# Nanobody changes against dodecin

A phenylalanine on one of dodecin's strands offered an aromatic surface to the nanobody studied here. Beside that strand lay a helix bearing positively charged arginines.

Dodecin sequence: MSNHTYRVTEIFGTSPDGVDQAIRNGISRASRTLRNLDWFEVTQVRGQITDGEIAHWQVGLKVGFRLEDAD

Starting nanobody: QVQLQESGGGLVQAGGSLKLSCTASGLVELLLIMGWFRQIARKKREFVASIATRDDTTNYLDSVKGRFIISRDDAKNTLYLQMNSLKPEDTAVYYCAADDVYIVGVVLDDYDYWGQGTQVTVSS

Predicted complex (target, then binder):
Amino acid sequence: MSNHTYRVTEIFGTSPDGVDQAIRNGISRASRTLRNLDWFEVTQVRGQITDGEIAHWQVGLKVGFRLEDAD
Amino acid sequence: QVQLQESGGGLVQAGGSLKLSCTASGLVELLLIMGWFRQIARKKREFVASIATRDDTTNYLDSVKGRFIISRDDAKNTLYLQMNSLKPEDTAVYYCAADDVYIVGVVLDDYDYWGQGTQVTVSS
Repeated sequence: MSNHTYRVTEIFGTSPDGVDQAIRNGISRASRTLRNLDWFEVTQVRGQITDGEIAHWQVGLKVGFRLEDAD
Repeated sequence: QVQLQESGGGLVQAGGSLKLSCTASGLVELLLIMGWFRQIARKKREFVASIATRDDTTNYLDSVKGRFIISRDDAKNTLYLQMNSLKPEDTAVYYCAADDVYIVGVVLDDYDYWGQGTQVTVSS
């Protein structure tokens, strides 16, 4: 447990391949733009239902990234 | 897999208007953000406008606010850019872009899906 100041933002990701893949998509993209991503919290999971089957997943996340004090 | 195709570019005189279209096909239901970028000759591609697919929240480059209007027709999987009061400095190749990730409060410029671009030329 570290004593850091975090900024939190909301990220959404989608995938036809499951909740874990939707999360991975969101985190992977956020990592290209936001530095020091440290934790995430799933806030919502939604699925599109087509003909009785799950067609794809949408996942909402809070993502914490550590603020840098020096630079 | 998403494919984007722009149309509606052309030559227009200063003060005129033009409406660009971008049709999305493939797994379009995965898209969470769509937008327009432009590349002026010999410069980096720059953000013009975006629209989030979940709530239609829009963002604009400051220099086009009040002149350009981004919109979408979900039933047709089509993104639009209405460009009004065009100036010679708006001359560029305009690209449609989209992504399956949306970050609230952050303008991304590294979208995963891009069209091939359409030329807009504004003459004085």

All structures and outcomes came from computation, and none was measured in the laboratory. Residues are numbered sequentially along each chain, not by an antibody scheme.

At the start, the nanobody's CDR3 loop formed backbone hydrogen bonds along the target strand around Phe12, and its aspartates made salt bridges with the target's Arg29 and Arg32. Each candidate was built on the current lead and compared with it.

## Glutamate 29 to glutamine

In the binder's CDR1, Glu29 rested against the target's His56. Computed binding stayed about level with glutamine, and the starting design remained the lead. Gln29 kept the contact and added a hydrogen bond to His56 involving backbone, so the negative charge seemed dispensable.

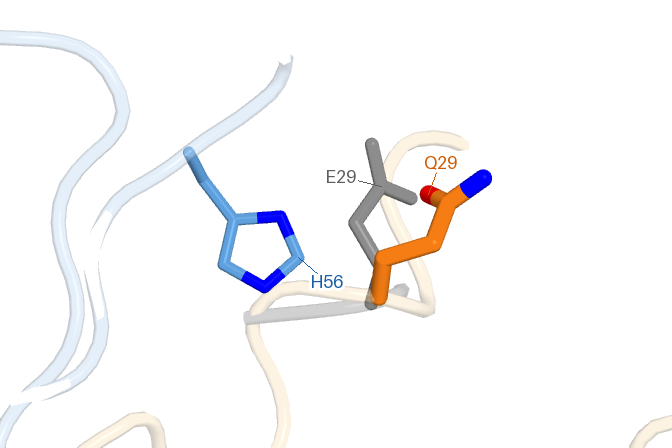
Glutamate 29 to glutamine beside His56, with the old side chain gray, the new one orange and target residues blue. The close-ups each come from a single predicted structure, whose polar contacts are dashed; some don't hold up in repeat predictions, and the text doesn't count them.

## Tyrosine 102 to tryptophan

CDR3's Tyr102 lay against the target's Phe12 and hydrogen-bonded to it, backbone to backbone. This candidate was a better predicted binder and became the current lead. Trp102 kept both interactions, its larger ring probably covering Phe12 more fully. Elsewhere, the binder's Val104 reached Phe12, Arg54 lay against target Gln58, and Asp100 gained a hydrogen bond to target Thr14.

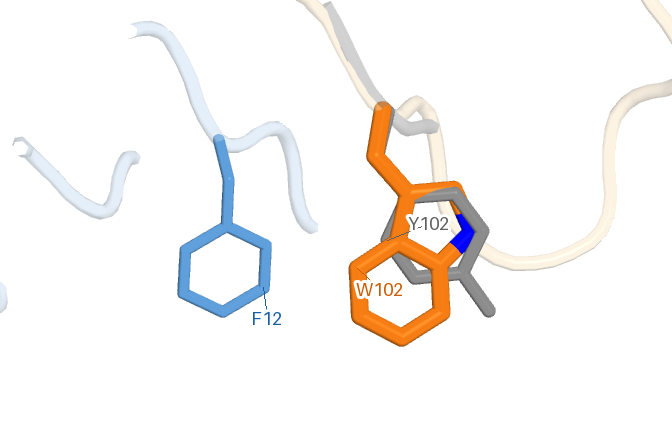
Tyrosine 102 to tryptophan beside target Phe12.

## Arginine 54 to tryptophan

Arg54, in CDR2, touched the target's Phe12 and hydrogen-bonded to Gln44 and Gln58, close to the like-charged Arg46. The change was expected to hurt and was dropped. The complex could not be modelled reliably, but a rigid ring may be unable to reach the glutamines as a flexible chain does.

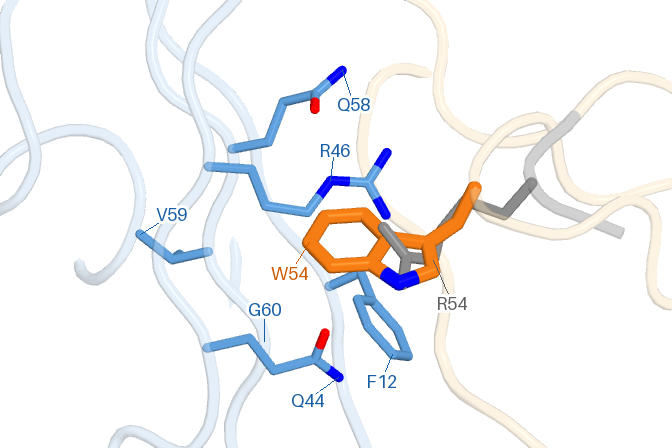
Arginine 54 to tryptophan among target Phe12, Gln44, Arg46 and Gln58.

## Leucine 30 to arginine

CDR1's Leu30 sat against the target's Ser15, Pro16 and His56, with a backbone hydrogen bond to Thr14. Computed binding went down, so leucine stayed. Arg30 kept Thr14 and His56 but lost Ser15 and Pro16, and the binder's Glu29 left His56. A compact nonpolar group probably suited this patch better.

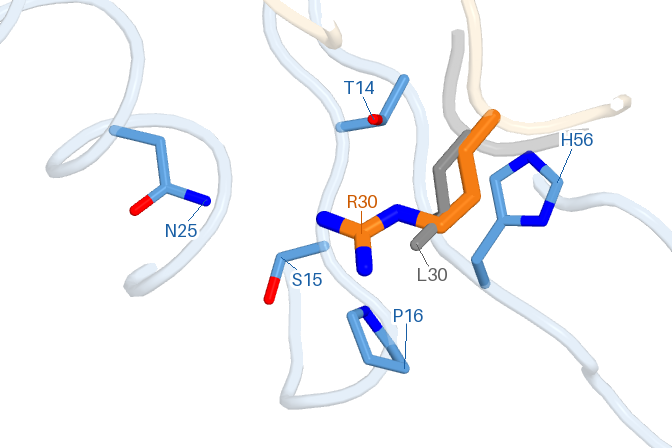
Leucine 30 to arginine near target Thr14, Ser15, Pro16 and His56.

## Isoleucine 103 to asparagine

CDR3's Ile103 nestled between Ile11 on the target strand and Ala30 on the helix. Asparagine gave a far poorer predicted binder and was discarded. Its placement was uncertain, though burying a polar amide between nonpolar residues would plausibly be costly.

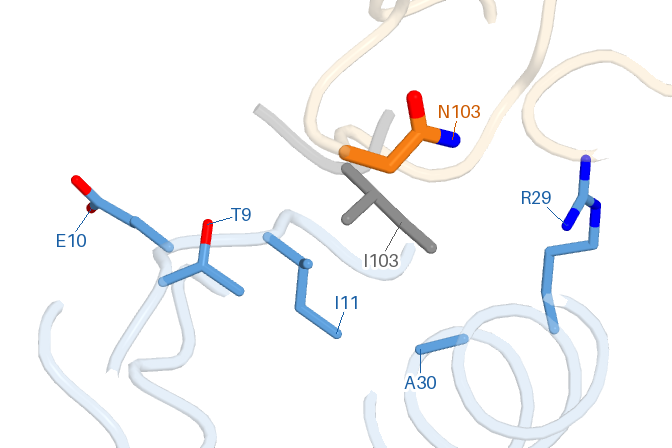
Isoleucine 103 to asparagine near target Ile11 and Ala30.

## Leucine 32 to phenylalanine

In CDR1, Leu32 covered the target's Phe12, Gly13 and Thr14 and touched Gln58. Computed binding fell sharply, and the lead stood. No trustworthy pose emerged, perhaps because the ring was too bulky for a space so close to the strand.

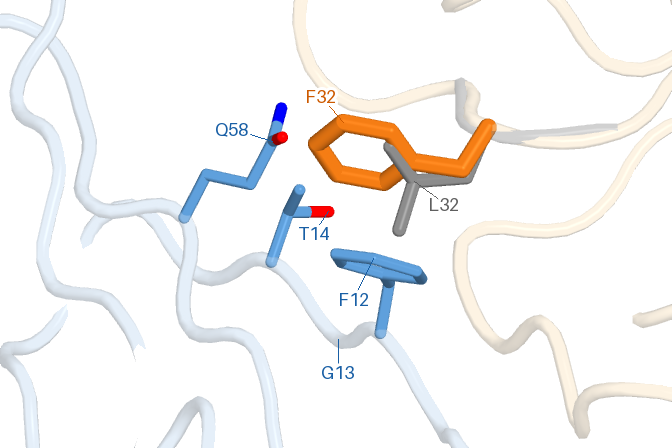
Leucine 32 to phenylalanine, overlaid on the lead's pose, with target Phe12, Gly13, Thr14 and Gln58.

## Isoleucine 103 to leucine

This change moved the branch point of the side chain touching the target's Ile11 and Ala30. The candidate was a poorer predicted binder and was set aside. Leu103 touched the same residues, so the contacts did not explain the loss. Isoleucine's shape, or its preference for extended backbone, may have mattered.

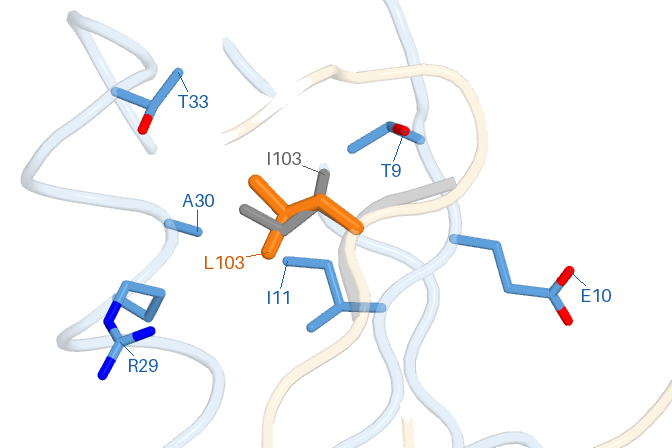
Isoleucine 103 to leucine near target Ile11, Ala30 and Thr33.

## Isoleucine 103 to glycine

Glycine removed the binder side chain that met the target's Ile11 and Ala30. The change was expected to hurt greatly, and isoleucine was retained. The binding geometry became unclear, and glycine presumably left a cavity and loosened the loop.

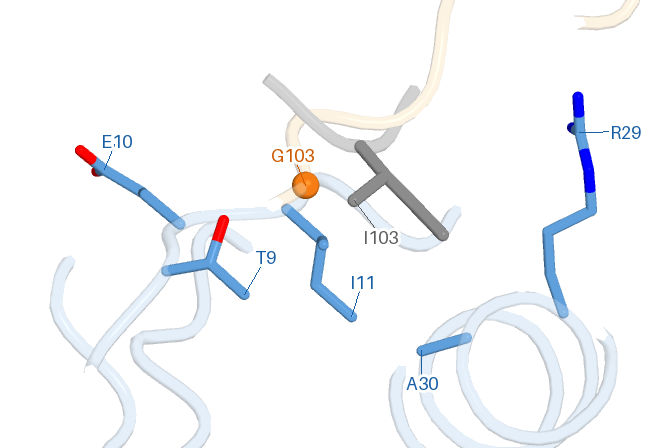
Isoleucine 103 to glycine near target Ile11 and Ala30.

## Valine 104 to tyrosine and leucine 108 to arginine

In CDR3, Val104 made backbone hydrogen bonds with the target's Thr9 and Glu10 and touched Glu10 and Phe12, while Leu108 leaned on Arg29 and Thr33. Together the changes lowered computed binding, and neither was kept. Tyr104 lost Phe12, and Arg108 traded its packing for a positive charge near Arg29. The binder's Val106 gained Thr33, but Arg54 packed less against Gln58. Either change could have been responsible.

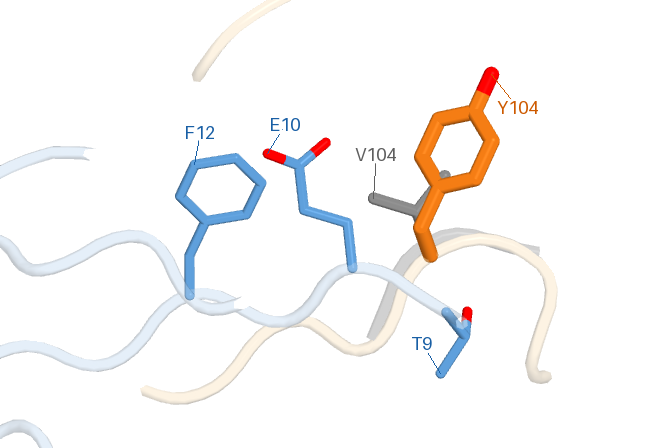
Valine 104 to tyrosine near target Thr9, Glu10 and Phe12.

## Leucine 30 to asparagine

Asparagine put a polar group of similar size where the binder's Leu30 met the target's Ser15, Pro16 and His56. The result was a poorer predicted binder, which was not pursued. Its pose was doubtful, but the loss fitted a preference for nonpolar contact beside the proline.

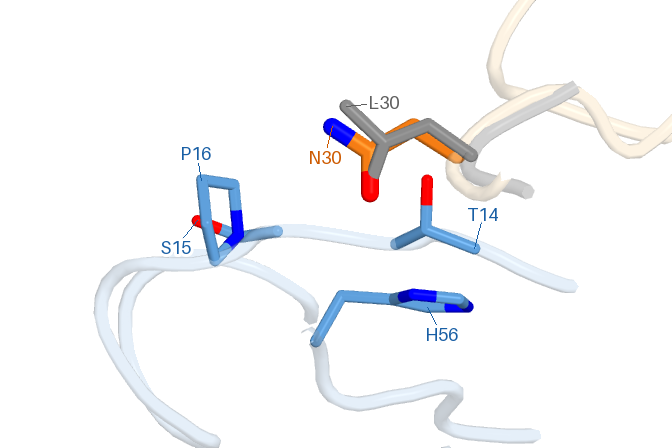
Leucine 30 to asparagine near target Ser15, Pro16 and His56.

## Leucine 32 to phenylalanine and tryptophan 102 to tyrosine

The binder's Leu32 and Trp102 both touched the target's Phe12. Computed binding went far down, leaving the lead unchanged. No dependable arrangement was found. Phe32 had been damaging alone and Tyr102 had trailed tryptophan, so both may have contributed.

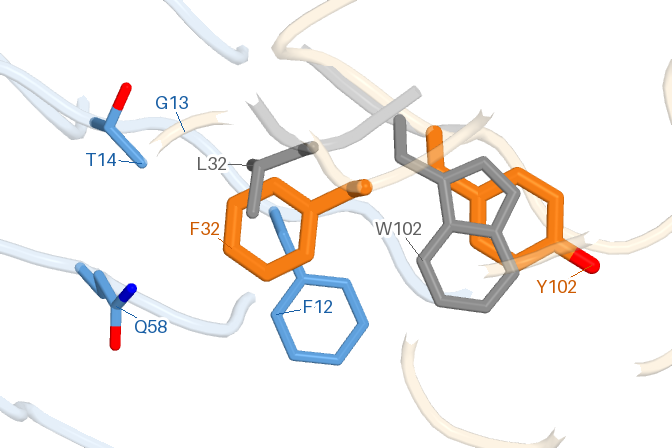
Leucine 32 to phenylalanine and tryptophan 102 to tyrosine near target Phe12, Gly13 and Thr14.

## Valine 101 to proline

CDR3's Val101 faced the target helix at Asn25, Gly26 and Arg29. Proline was expected to hurt badly and was rejected. The model could not place the binder with confidence. Proline's constrained backbone may have disrupted the strand pairing made by binder residues 100 and 102.

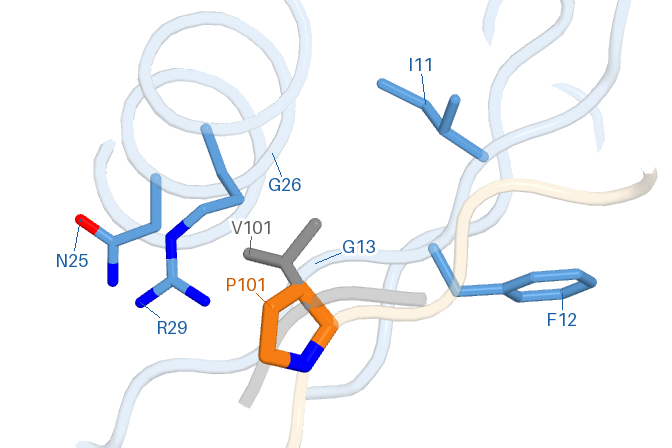
Valine 101 to proline near target Asn25, Gly26 and Arg29.

## Leucine 30 to histidine

Histidine brought a polar ring to the spot where the binder's Leu30 touched the target's Ser15, Pro16 and His56. Computed binding declined, and leucine remained. The pose was unresolved, but all three polar replacements pointed to a preference for hydrophobic contact.

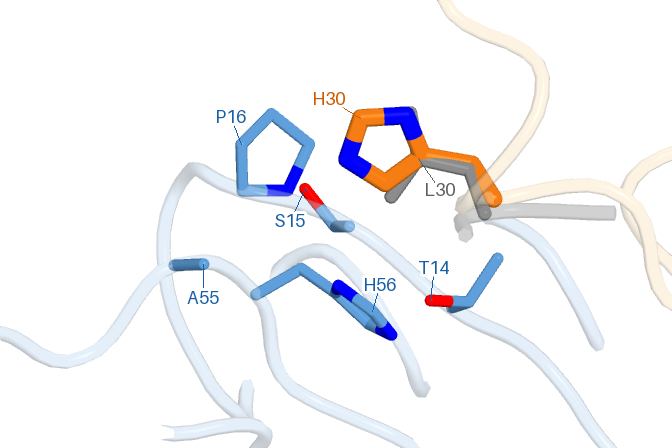
Leucine 30 to histidine near target Ser15, Pro16 and His56.

## Aspartate 100 to lysine

CDR3's Asp100 held the target's Thr14 through backbone hydrogen bonds. Reversing its charge was expected to help, and this candidate became the current lead. Lys100 made the same bonds, so the contacts left the gain unexplained.

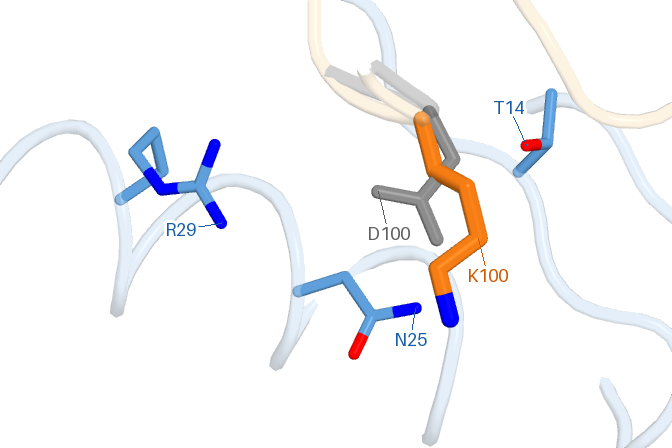
Aspartate 100 to lysine near target Thr14, Asn25 and Arg29.

## Arginine 54 to lysine and leucine 108 to tyrosine

The binder's Arg54 touched the target's Phe12 and bonded to Gln44 and Gln58, while Leu108 met Arg29 and Thr33. Computed binding went up, and both changes entered the lead. Lys54 kept Phe12 and Gln58, lost the Gln44 bond and remained near Arg46. Tyr108 touched only Arg29, where an aromatic ring could complement the positive charge. The binder's Ile103 gained Thr33, and Leu32 lost Gln58. Neither change was tested alone, so credit could not be assigned.

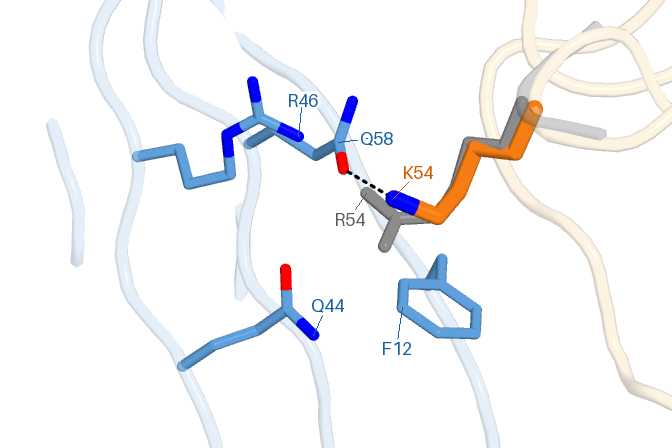
Arginine 54 to lysine among target Phe12, Gln44, Arg46 and Gln58.

## Valine 104 to asparagine and aspartate 110 to alanine

In CDR3, Val104 touched the target's Glu10 and Phe12, and Asp110 formed salt bridges with Arg29 and Arg32. The pair made a poorer predicted binder and was dropped. Asn104 lost Phe12, Ala110 kept only a backbone hydrogen bond to Arg29, and contact with Thr33 passed from the binder's Ile103 to Val106. Lost packing, lost charge pairing or both could explain the decline.

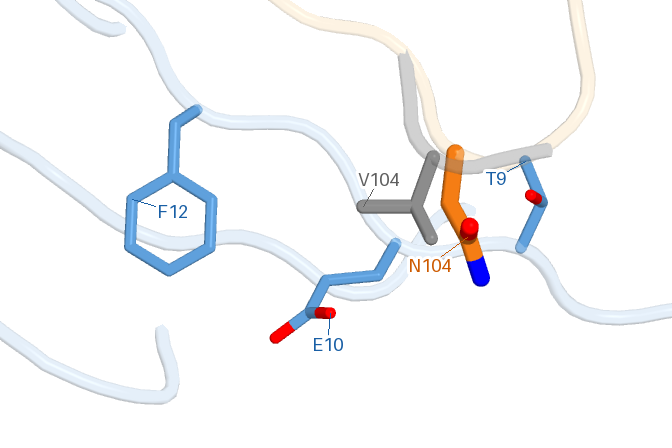
Valine 104 to asparagine near target Thr9, Glu10 and Phe12.

## Valine 104 to tyrosine

Here tyrosine alone replaced the binder valine that touched the target's Glu10 and Phe12. Computed binding went down, and valine was kept. Tyr104 preserved the backbone bonds but lost Phe12, as every replacement here had, suggesting that valine's compact shape fitted best. The binder's Lys54 also lost its bond to Gln58, and Ile103 left Thr33.

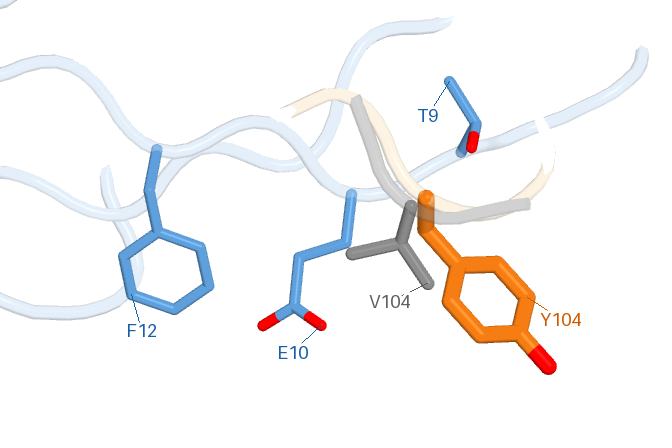
Valine 104 to tyrosine near target Thr9, Glu10 and Phe12.

## Tyrosine 111 to lysine

CDR3's Tyr111 only grazed the target's Arg29. Lysine gave a better predicted binder, which became the current lead. Lys111 was equally peripheral, so any benefit was probably indirect. The binder's Lys54 gained a hydrogen bond to Gln44, while Ile103 lost Ala30 and Asp110 lost its packing against Arg29.

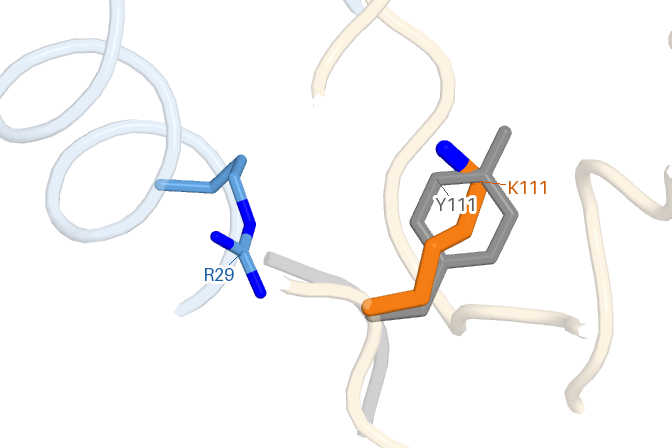
Tyrosine 111 to lysine beside target Arg29.

## What the predictions favored

The best design carried Lys54, Lys100, Trp102, Tyr108 and Lys111. It was a far better predicted binder than the start, with a confidently modelled interface.

Final nanobody: QVQLQESGGGLVQAGGSLKLSCTASGLVELLLIMGWFRQIARKKREFVASIATKDDTTNYLDSVKGRFIISRDDAKNTLYLQMNSLKPEDTAVYYCAADKVWIVGVVYDDKDYWGQGTQVTVSS

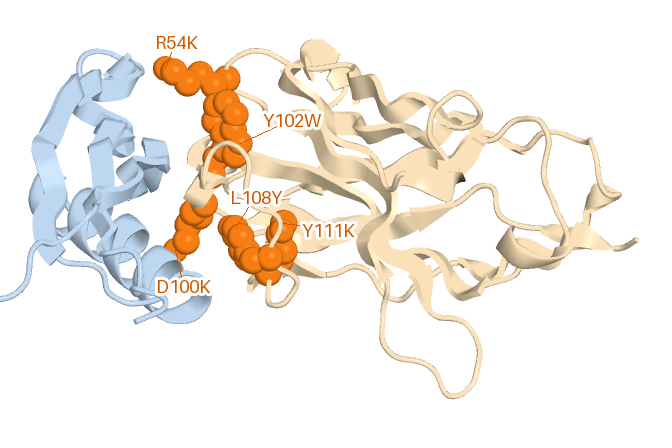
The final complex, with dodecin pale blue, the nanobody pale orange and changed side chains as orange spheres.

The predictions favored a CDR3 paired with the target strand through the backbone of binder residues 100, 102 and 104. Around the target's Phe12, they preferred tryptophan at 102 and compact nonpolar side chains at 32 and 104. Isoleucine suited position 103, against target Ile11 and the helix, and leucine suited position 30, beside Pro16.

Polar contacts framed this core. A long, flexible hydrogen-bond donor at binder position 54 reached the target's glutamines, and aspartates 99, 110 and 112 paired with the helix arginines, though their individual worth was untested. Lysine was favored at 100 and 111 for unclear reasons.

The models argued against proline at binder position 101, polar residues at 30, large rings at 32, 54 or 104, and even a conservative swap at 103.